Tuning an antibody against a DUF6318 protein

The target is a DUF6318 domain-containing protein from Arthrobacter: MQSKEGLEAFARYWYDLINYGFETGDVDPIKAISGPECVVCDNFYRMVASGYKDEDWISGGALVVQGVSSEYVLTPEGRYQVLIQNAQEASEYYGPGVFYGTREGYPEPGVQIIEARYRADGWYAERVDTISG

The starting antibody Fv, with heavy (HC) and light (LC) chains each numbered sequentially: VH: EVQLVESGGGLVQPGGSLRLSCAASGFTISDYKIHWVRQAPGKGLEWVGLIGLMFDVTIYDPKFQDRATISADNSKNTAYLQMNSLRAEDTAVYYCARQEDFSLLYWGQGTLVTVSS VL: DIQMTQSPSSLSASVGDRVTITCRASRDIGKYFNWYQQKPGKAPKVLIYYASKLAEGVPSRFSGSGSGTDYTLTISSLQPEDFATYYCLQTLGDTWTFGQGTKVEIK

A model of the two together, with the target as the first chain:
């Protein structure tokens, strides 16, 4: 929906797709709704690619959305901003017959910003950045 | 072109230490597992261990675990093997190799370490 | 740890011979198994990965078979460039283990 409520729902869905990537190794859904210049996305794509390379896999690492807030005001660039407070659970890394170890998440909550634009096919996350962490 | 180049070999006295380098080019070292393999003159291949930098993984063959350290420096795109308490039987060519499909597809040329009393 | 027993330790053969080399693992390692060729003064080269898949650029006269604990490398018609030392490698779990090697020599 092209509204404040729709934008805030999109933000939660965006993190649902991030978590889908951690769970499955498939980042195509999140790439489809995210801009190619999203810096936080690049780190995520590389991490998932590395973790699922060969027959390795990742367990955990879920992003937990604790709050979402938007003033629903159009920027000069033609975007709407939404702030997200989230934390990340620890993750475990495995391969065939081996447990490689645990990677700490972000147990202390941080704040990220999504700058989104409404397209013909729905919301699109043009830029995602970390404000405080 | 994927390339690995080992360096840092040479003559070392028994009880000494050495740090070998594995400089990578054509790929980002943190995206892959890098293995160390050695071969004493006239002998077979011996797996030493590996590093997977993205998730801070290091694994050693137990026979080396108390005196070998594998590390990497992402800013230099280089992996390292530190060997301490060297003995004559550690004389070998040391190779680094990049893992692909649960195999060692890309190898360096090797660097010779000679431990001589 | 998983032990690999490779046999024979050496063999002599003529060009055109069919050559077989075997490795036995101390426990079931499934497909996590490779074959390597090494010539004097050179780094090893992978021939077969996942027990039976031919690595890129490797001649089709090389084939791998086996599963569980018993694995075989076959060279269907030995060529002059195949005189080398061959190693198996198990890749299951946290430690990887090479076999002792098999030297293939000119008869």
């Amino acid at each position: 929906m092209q509204s404040k409520e729709g934008l805030e729902a999109f933000a939660r869905y965006w993190y649902d797709l991030i978590n889908y990537g951690f769970e499955t190794g498939d980042v195509d859904p999140i790439k489809a709704i995210s801009g190619p210049e999203c810096v936080v996305c690049d780190n995520f794509y590389r991490m998932v690619a590395s973790g699922y390379k060969d027959e390795d896999w990742i367990s955990g690492g879920a992003l937990v959305v604790q709050g979402v807030s938007s003033e629903y005001v159009l920027t000069p660039e033609g975007r709407y901003q939404v702030l997200i407070q989230n934390a990340q659970e620890a993750s475990e890394y495995y391969g065939p017959g081996v447990f490689y170890g645990t990677r700490e998440g972000y147990p202390e909550p941080g704040v990220q910003i999504i700058e989104a634009r409404y397209r013909a096919d729905g919301w699109y996350a043009e830029r995602v950045d970390t404000i405080s962490g | 072109e994927v390339q690995l180049v080992e360096s840092g070999g040479g003559l070392v006295q028994p009880g000494g230490s050495l740090r070998l380098s594995c400089a990578a080019s054509g790929f980002t070292i943190s995206d892959y597992k890098i293995h160390w393999v050695r071969q004493a003159p006239g002998k077979g291949l011996e797996w030493v261990g590996l590093i997977g930098l993205m998730f801070d993984v290091t694994i050693y063959d137990p026979k080396f675990q108390d005196r070998a350290t594998i590390s990497a420096d992402n800013s230099k795109n280089t992996a390292y093997l530190q060997m301490n308490s060297l003995r004559a039987e550690d004389t070998a060519v040391y190779y680094c190799a990049r893992q692909e499909d649960f195999s060692l597809l890309y190898w360096g040329q090797g660097t010779l370490v000679t431990v001589s009393s | 740890d998983i032990q690999m027993t490779q046999s024979p330790s050496s063999l002599s053969a003529s060009v055109g011979d069919r050559v077989t080399i075997t490795c036995r693992a101390s426990r079931d390692i499934g497909k996590y198994f490779n074959w390597y060729q090494q010539k004097p003064g050179k780094a090893p080269k992978v021939l077969i990965y996942y027990a039976s898949k031919l690595a890129e650029g490797v001649p089709s006269r090389f084939s791998g078979s086996g599963s569980g604990t018993d694995y075989t490398l076959t060279i269907s018609s030995l060529q002059p460039e195949d005189f080398a030392t061959y190693y198996c490698l198990q890749t299951l779990g946290d430690t990887w283990t090479f076999g002792q090697g098999t030297k293939v020599e000119i008869k």

Every structure and binding effect here is a computer prediction, not a measurement.

Q: LC Tyr50, in CDR-L2, only grazes the target's Glu55. Does LC Y50F make the binder less sticky?

A: No, it is predicted to be equally sticky. Phenylalanine grazes Glu55 too, so the hydroxyl seems dispensable.

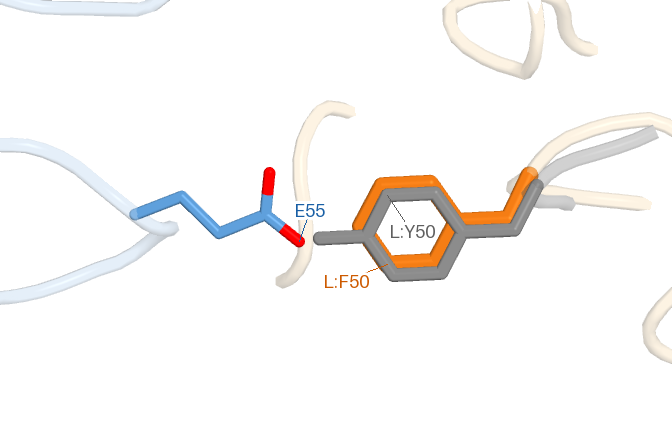
LC Y50F beside Glu55, with the old side chain gray, the new one orange and the target blue. These views use one predicted model apiece and draw its polar contacts as dashes; some don't hold up in repeat predictions, and the text doesn't count them.

Q: LC Lys31, in CDR-L1, forms a salt bridge with the target's Glu55. How does binding shift, if at all, with LC K31I?

A: Predicted binding stays about level. Isoleucine makes no lasting contact, and HC Phe55 leaves the target's Arg103. The bridge may be worth little, as is common when water competes for both charges.

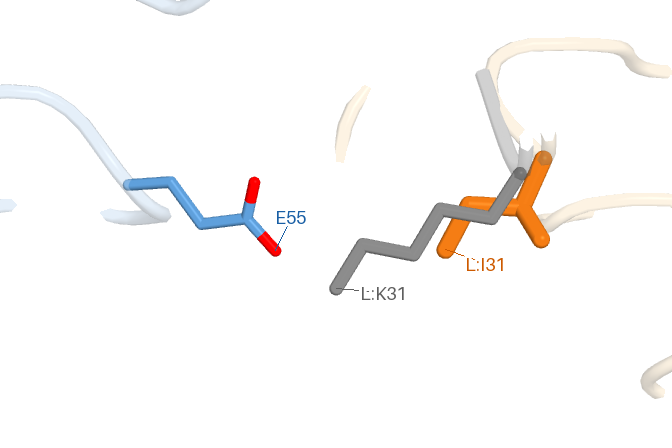
LC K31I beside the target's Glu55.

Q: HC Asp101, in CDR-H3, hydrogen-bonds through its backbone to the target's Asp54, bringing like charges close. How does HC D101H + LC K31Y + LC Y50H, which also revisits both positions by Glu55, change binding?

A: It leaves modelled binding much as is. HC His101 keeps the backbone bond without the repulsion, and HC Phe102 adds another to Asp54. LC Tyr31 makes no stable contact, and LC His50 only brushes Glu55. Small gains and losses may cancel.

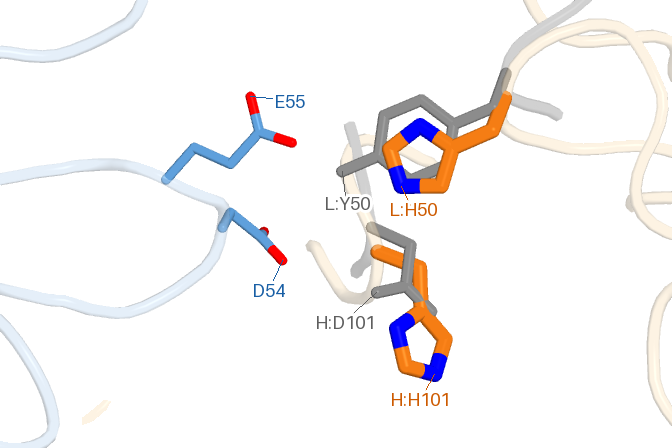
HC D101H and LC Y50H with the target's Asp54 and Glu55.

Q: LC Tyr32, in CDR-L1, hydrogen-bonds to the target's Glu55 and rests on Pro96. Does LC Y32I do anything to binding?

A: Yes, it weakens predicted binding. Isoleucine still meets Pro96, but the hydrogen bond and the LC Lys31 bridge go, despite new contacts from HC Lys33 and Phe102. Since that bridge was expendable, the tyrosine itself probably matters.

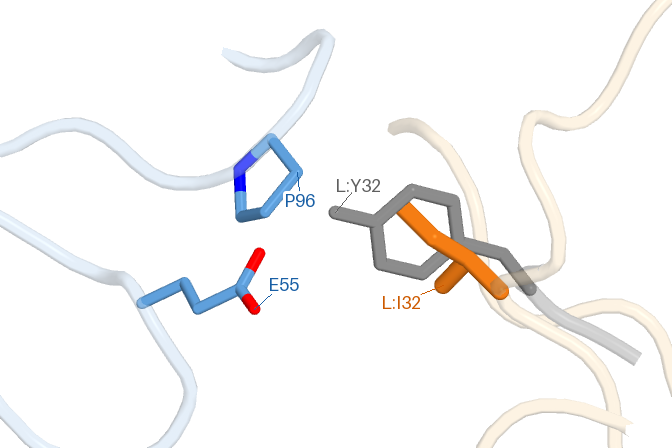
LC Y32I with the target's Glu55 and Pro96.

Q: HC Ser30, in CDR-H1, hydrogen-bonds to Arg46 on a target helix. Is the HC S30A variant less sticky?

A: No, it is computed to be about as sticky. Alanine merely skims the target's Arg46 and Ser50. HC Asp31 already pairs with Arg46, perhaps making the serine redundant.

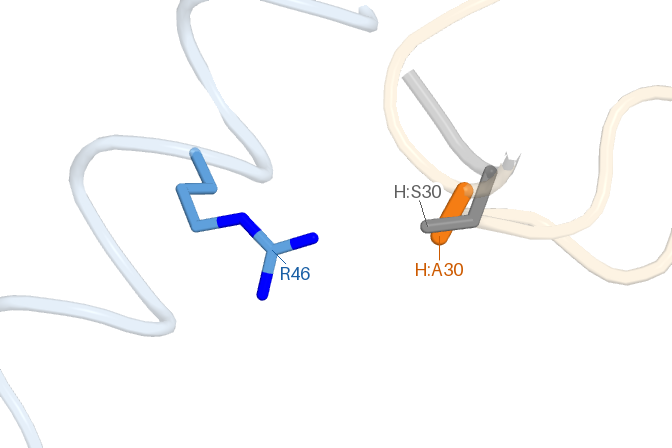
HC S30A beside the target's Arg46.

Q: HC Gly52, in CDR-H2, has no lasting contact with the target. Which way, if any, does HC G52E shift binding?

A: Predicted binding shifts upward, and this becomes the baseline. Glutamate lies against Tyr93 on a target strand. With no salt bridge appearing, it may help by filling space that glycine left empty.

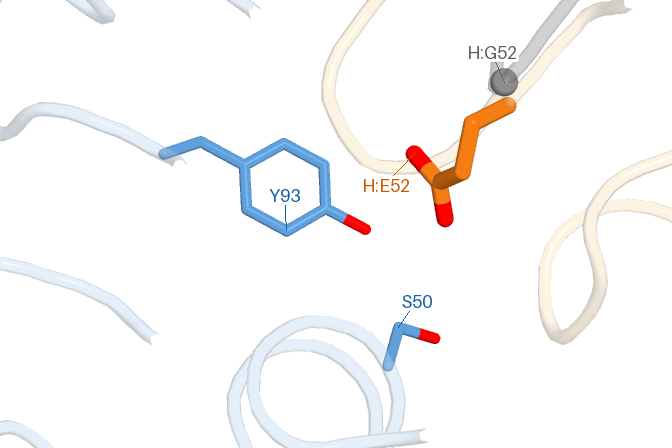
HC G52E with the target's Ser50 and Tyr93.

Q: HC Phe55, in CDR-H2, nestles among the target's Met47, Ser50, Gly51, Ile58, Tyr93 and Arg103. HC Tyr32 leans on target Lys53, and HC Asp101 bonds to Asp54. What does HC Y32W + F55S + D101N do to binding?

A: It erodes predicted binding severely. HC Trp32 and Asn101 preserve the old contacts, but HC Ser55 reaches only Tyr93, which loses its contacts with HC Lys33, Glu52 and Val57. Removing the ring from a largely hydrophobic pocket is the likeliest cause, though it is not tested alone.

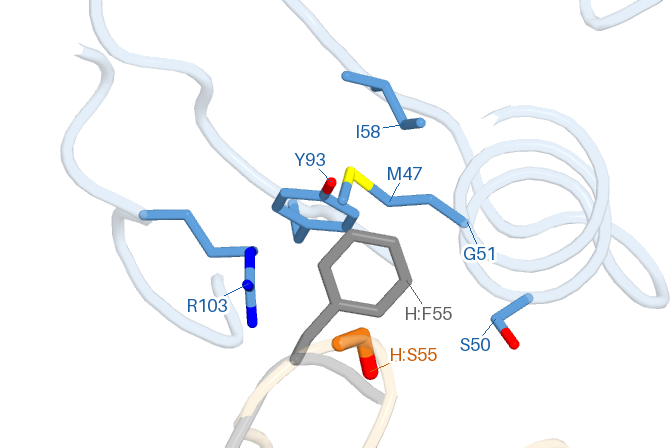
HC F55S among the target's Met47, Ser50, Gly51, Ile58, Tyr93 and Arg103.

Q: HC Phe102, in CDR-H3, sits against the target's loop residues Asp54 and Pro96. Does HC F102K affect binding at all?

A: Yes, it strengthens modelled binding and joins the baseline. Lysine lies along Asp54 and bonds to it through the backbone. HC Asp31 gains a backbone bond to target Lys53, while HC Glu52 slips off Tyr93. A polar side chain may suit this acidic loop better than an oily ring.

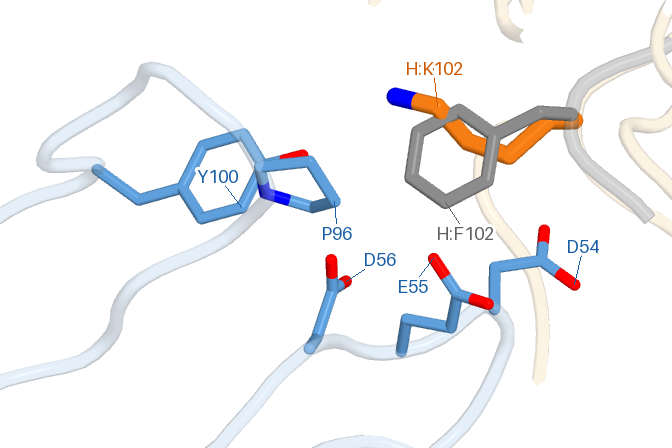
HC F102K with the target's Asp54, Glu55, Asp56, Pro96 and Tyr100.

Q: HC Lys33, in CDR-H1, salt-bridges to the target's Asp56, hydrogen-bonds to Tyr93 and lies against Tyr100. Does HC K33W make the binder less sticky?

A: Yes, far less by prediction, and the complex can no longer be modelled reliably. Tryptophan cannot supply the positive charge, and its bulk may not fit.

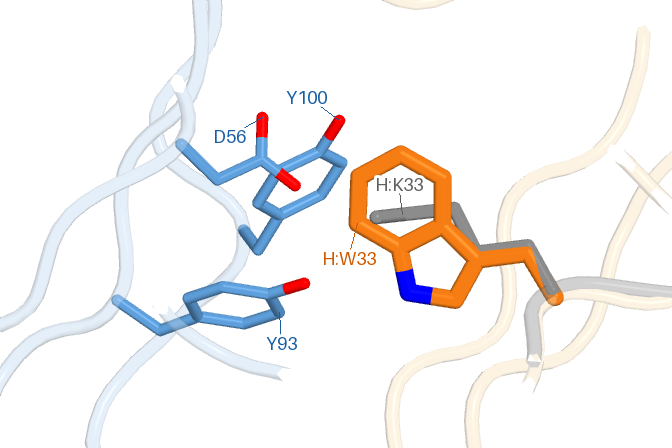
HC K33W laid onto the earlier design's pose, with the target's Asp56, Tyr93 and Tyr100.

Q: LC Leu92, in CDR-L3, rests on the target's Pro96. Does binding shift with LC L92I?

A: It is not expected to shift much. Isoleucine only glances off Pro96 and Gly97, and LC Asp94 leaves target Val98. Meanwhile HC Lys102 gains the target's Asp56, Pro96 and Tyr100, possibly compensating.

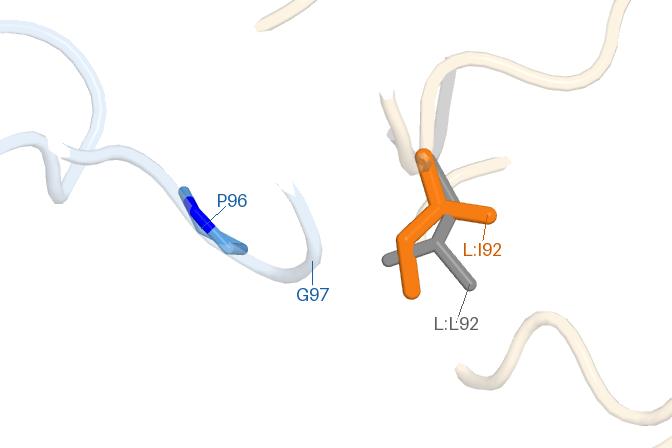
LC L92I with the target's Pro96 and Gly97.

Q: In CDR-H1, HC Thr28 grazes the target's Arg46 and HC Ser30 hydrogen-bonds to it, while LC Leu92 rests on Pro96. How does HC T28D + HC S30L + LC L92Y change binding?

A: It boosts predicted binding, and all three enter the baseline. HC Asp28 forms a salt bridge with Arg46, HC Leu30 lies against that arginine, and LC Tyr92 covers Pro96 and Gly97. HC Glu52 regains Tyr93, and HC Lys102 engages Asp56 and Pro96. Charge pairing and broader packing could both help, but the credit cannot be divided.

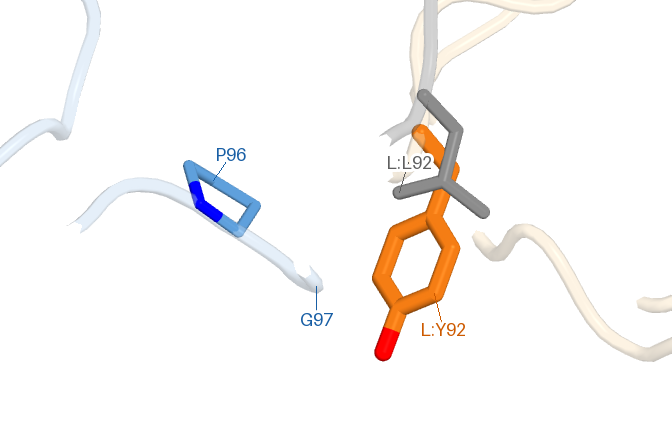
LC L92Y with the target's Pro96 and Gly97.

Q: HC Tyr32, in CDR-H1, now hardly reaches the target's Lys53. Does HC Y32N do anything to binding?

A: Not really, it is predicted to be neutral. Asparagine gains a hydrogen bond to Lys53, which perhaps just replaces one with water.

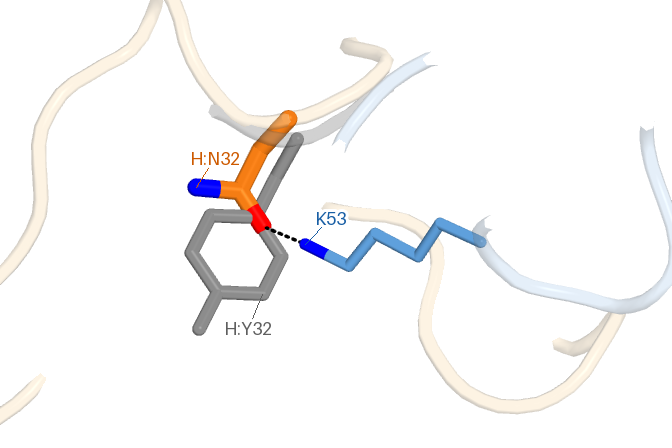
HC Y32N beside the target's Lys53.

Q: HC Lys102 now salt-bridges to the target's Asp56, hydrogen-bonds to Tyr100 and touches Asp54 and Pro96, besides its backbone bond to Asp54. Is the HC K102N variant less sticky?

A: No, its computed stickiness is about equal, although asparagine keeps only the backbone bond and HC Leu30 leaves Arg46. The contacts do not explain this well. Lysine's earlier advantage may owe more to replacing phenylalanine with something polar than to charge.

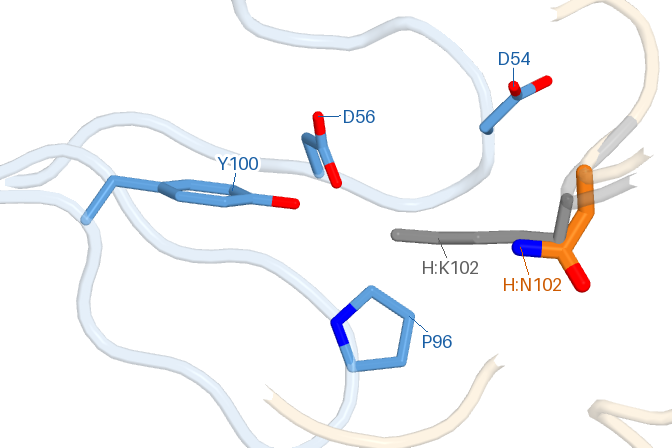
HC K102N with the target's Asp54, Asp56, Pro96 and Tyr100.

Q: LC Tyr32 hydrogen-bonds to the target's Glu55 and presses against both it and Pro96. How does binding shift, if at all, with LC Y32V?

A: It shifts downward in the prediction. Valine scarcely reaches Pro96, LC Lys31 loses its bridge, and HC Lys102 loses Asp56 and Tyr100, although LC Tyr50 settles against Glu55. Like isoleucine, valine lacks the reach and hydroxyl that seem to matter here.

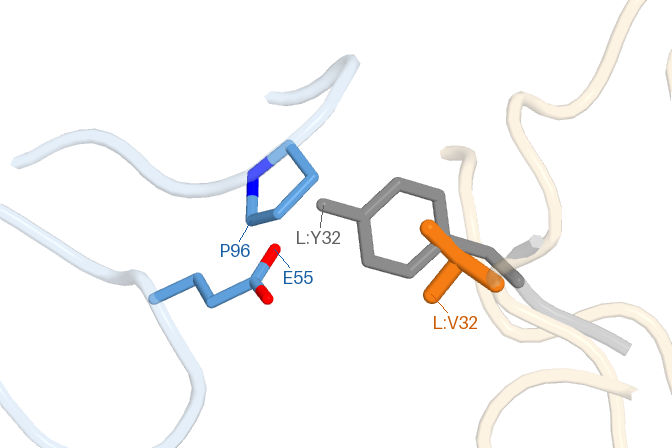
LC Y32V with the target's Glu55 and Pro96.

The best design overall carries HC T28D + S30L + G52E + F102K and LC L92Y. It is predicted to bind far better than the starting antibody, with a confidently modelled interface.

Its sequence is: VH: EVQLVESGGGLVQPGGSLRLSCAASGFDILDYKIHWVRQAPGKGLEWVGLIELMFDVTIYDPKFQDRATISADNSKNTAYLQMNSLRAEDTAVYYCARQEDKSLLYWGQGTLVTVSS VL: DIQMTQSPSSLSASVGDRVTITCRASRDIGKYFNWYQQKPGKAPKVLIYYASKLAEGVPSRFSGSGSGTDYTLTISSLQPEDFATYYCLQTYGDTWTFGQGTKVEIK

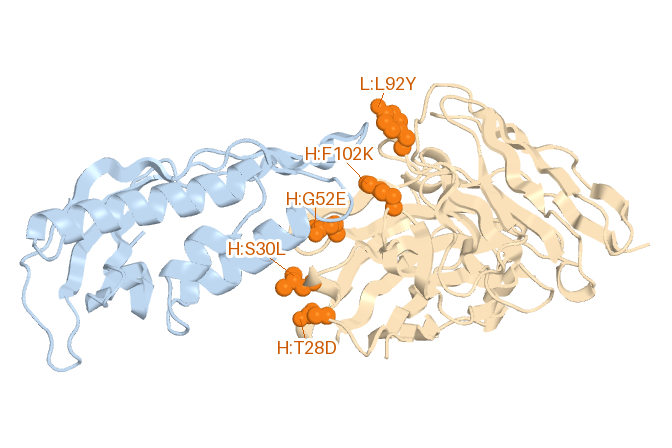
The final complex, with the target pale blue, the binder pale orange and the mutated side chains as orange spheres.

So what does this target want? The predictions favor lysine at HC 33, joining the target's Asp56, Tyr93 and Tyr100, and tyrosine at LC 32, spanning Glu55 and Pro96. They also appear to favor a large hydrophobic ring at HC 55, between the target's helix and strands.

Around that core, they favor glutamate over glycine at HC 52 and a polar residue at HC 102, beside the acidic loop. Aspartate at HC 28 and leucine at HC 30 against Arg46, with tyrosine at LC 92 over Pro96 and Gly97, are supported as a group. LC 31, LC 50 and HC 32 look tolerant of change.

They argue against tryptophan at HC 33, branched aliphatic residues at LC 32 and, probably, a small polar residue at HC 55.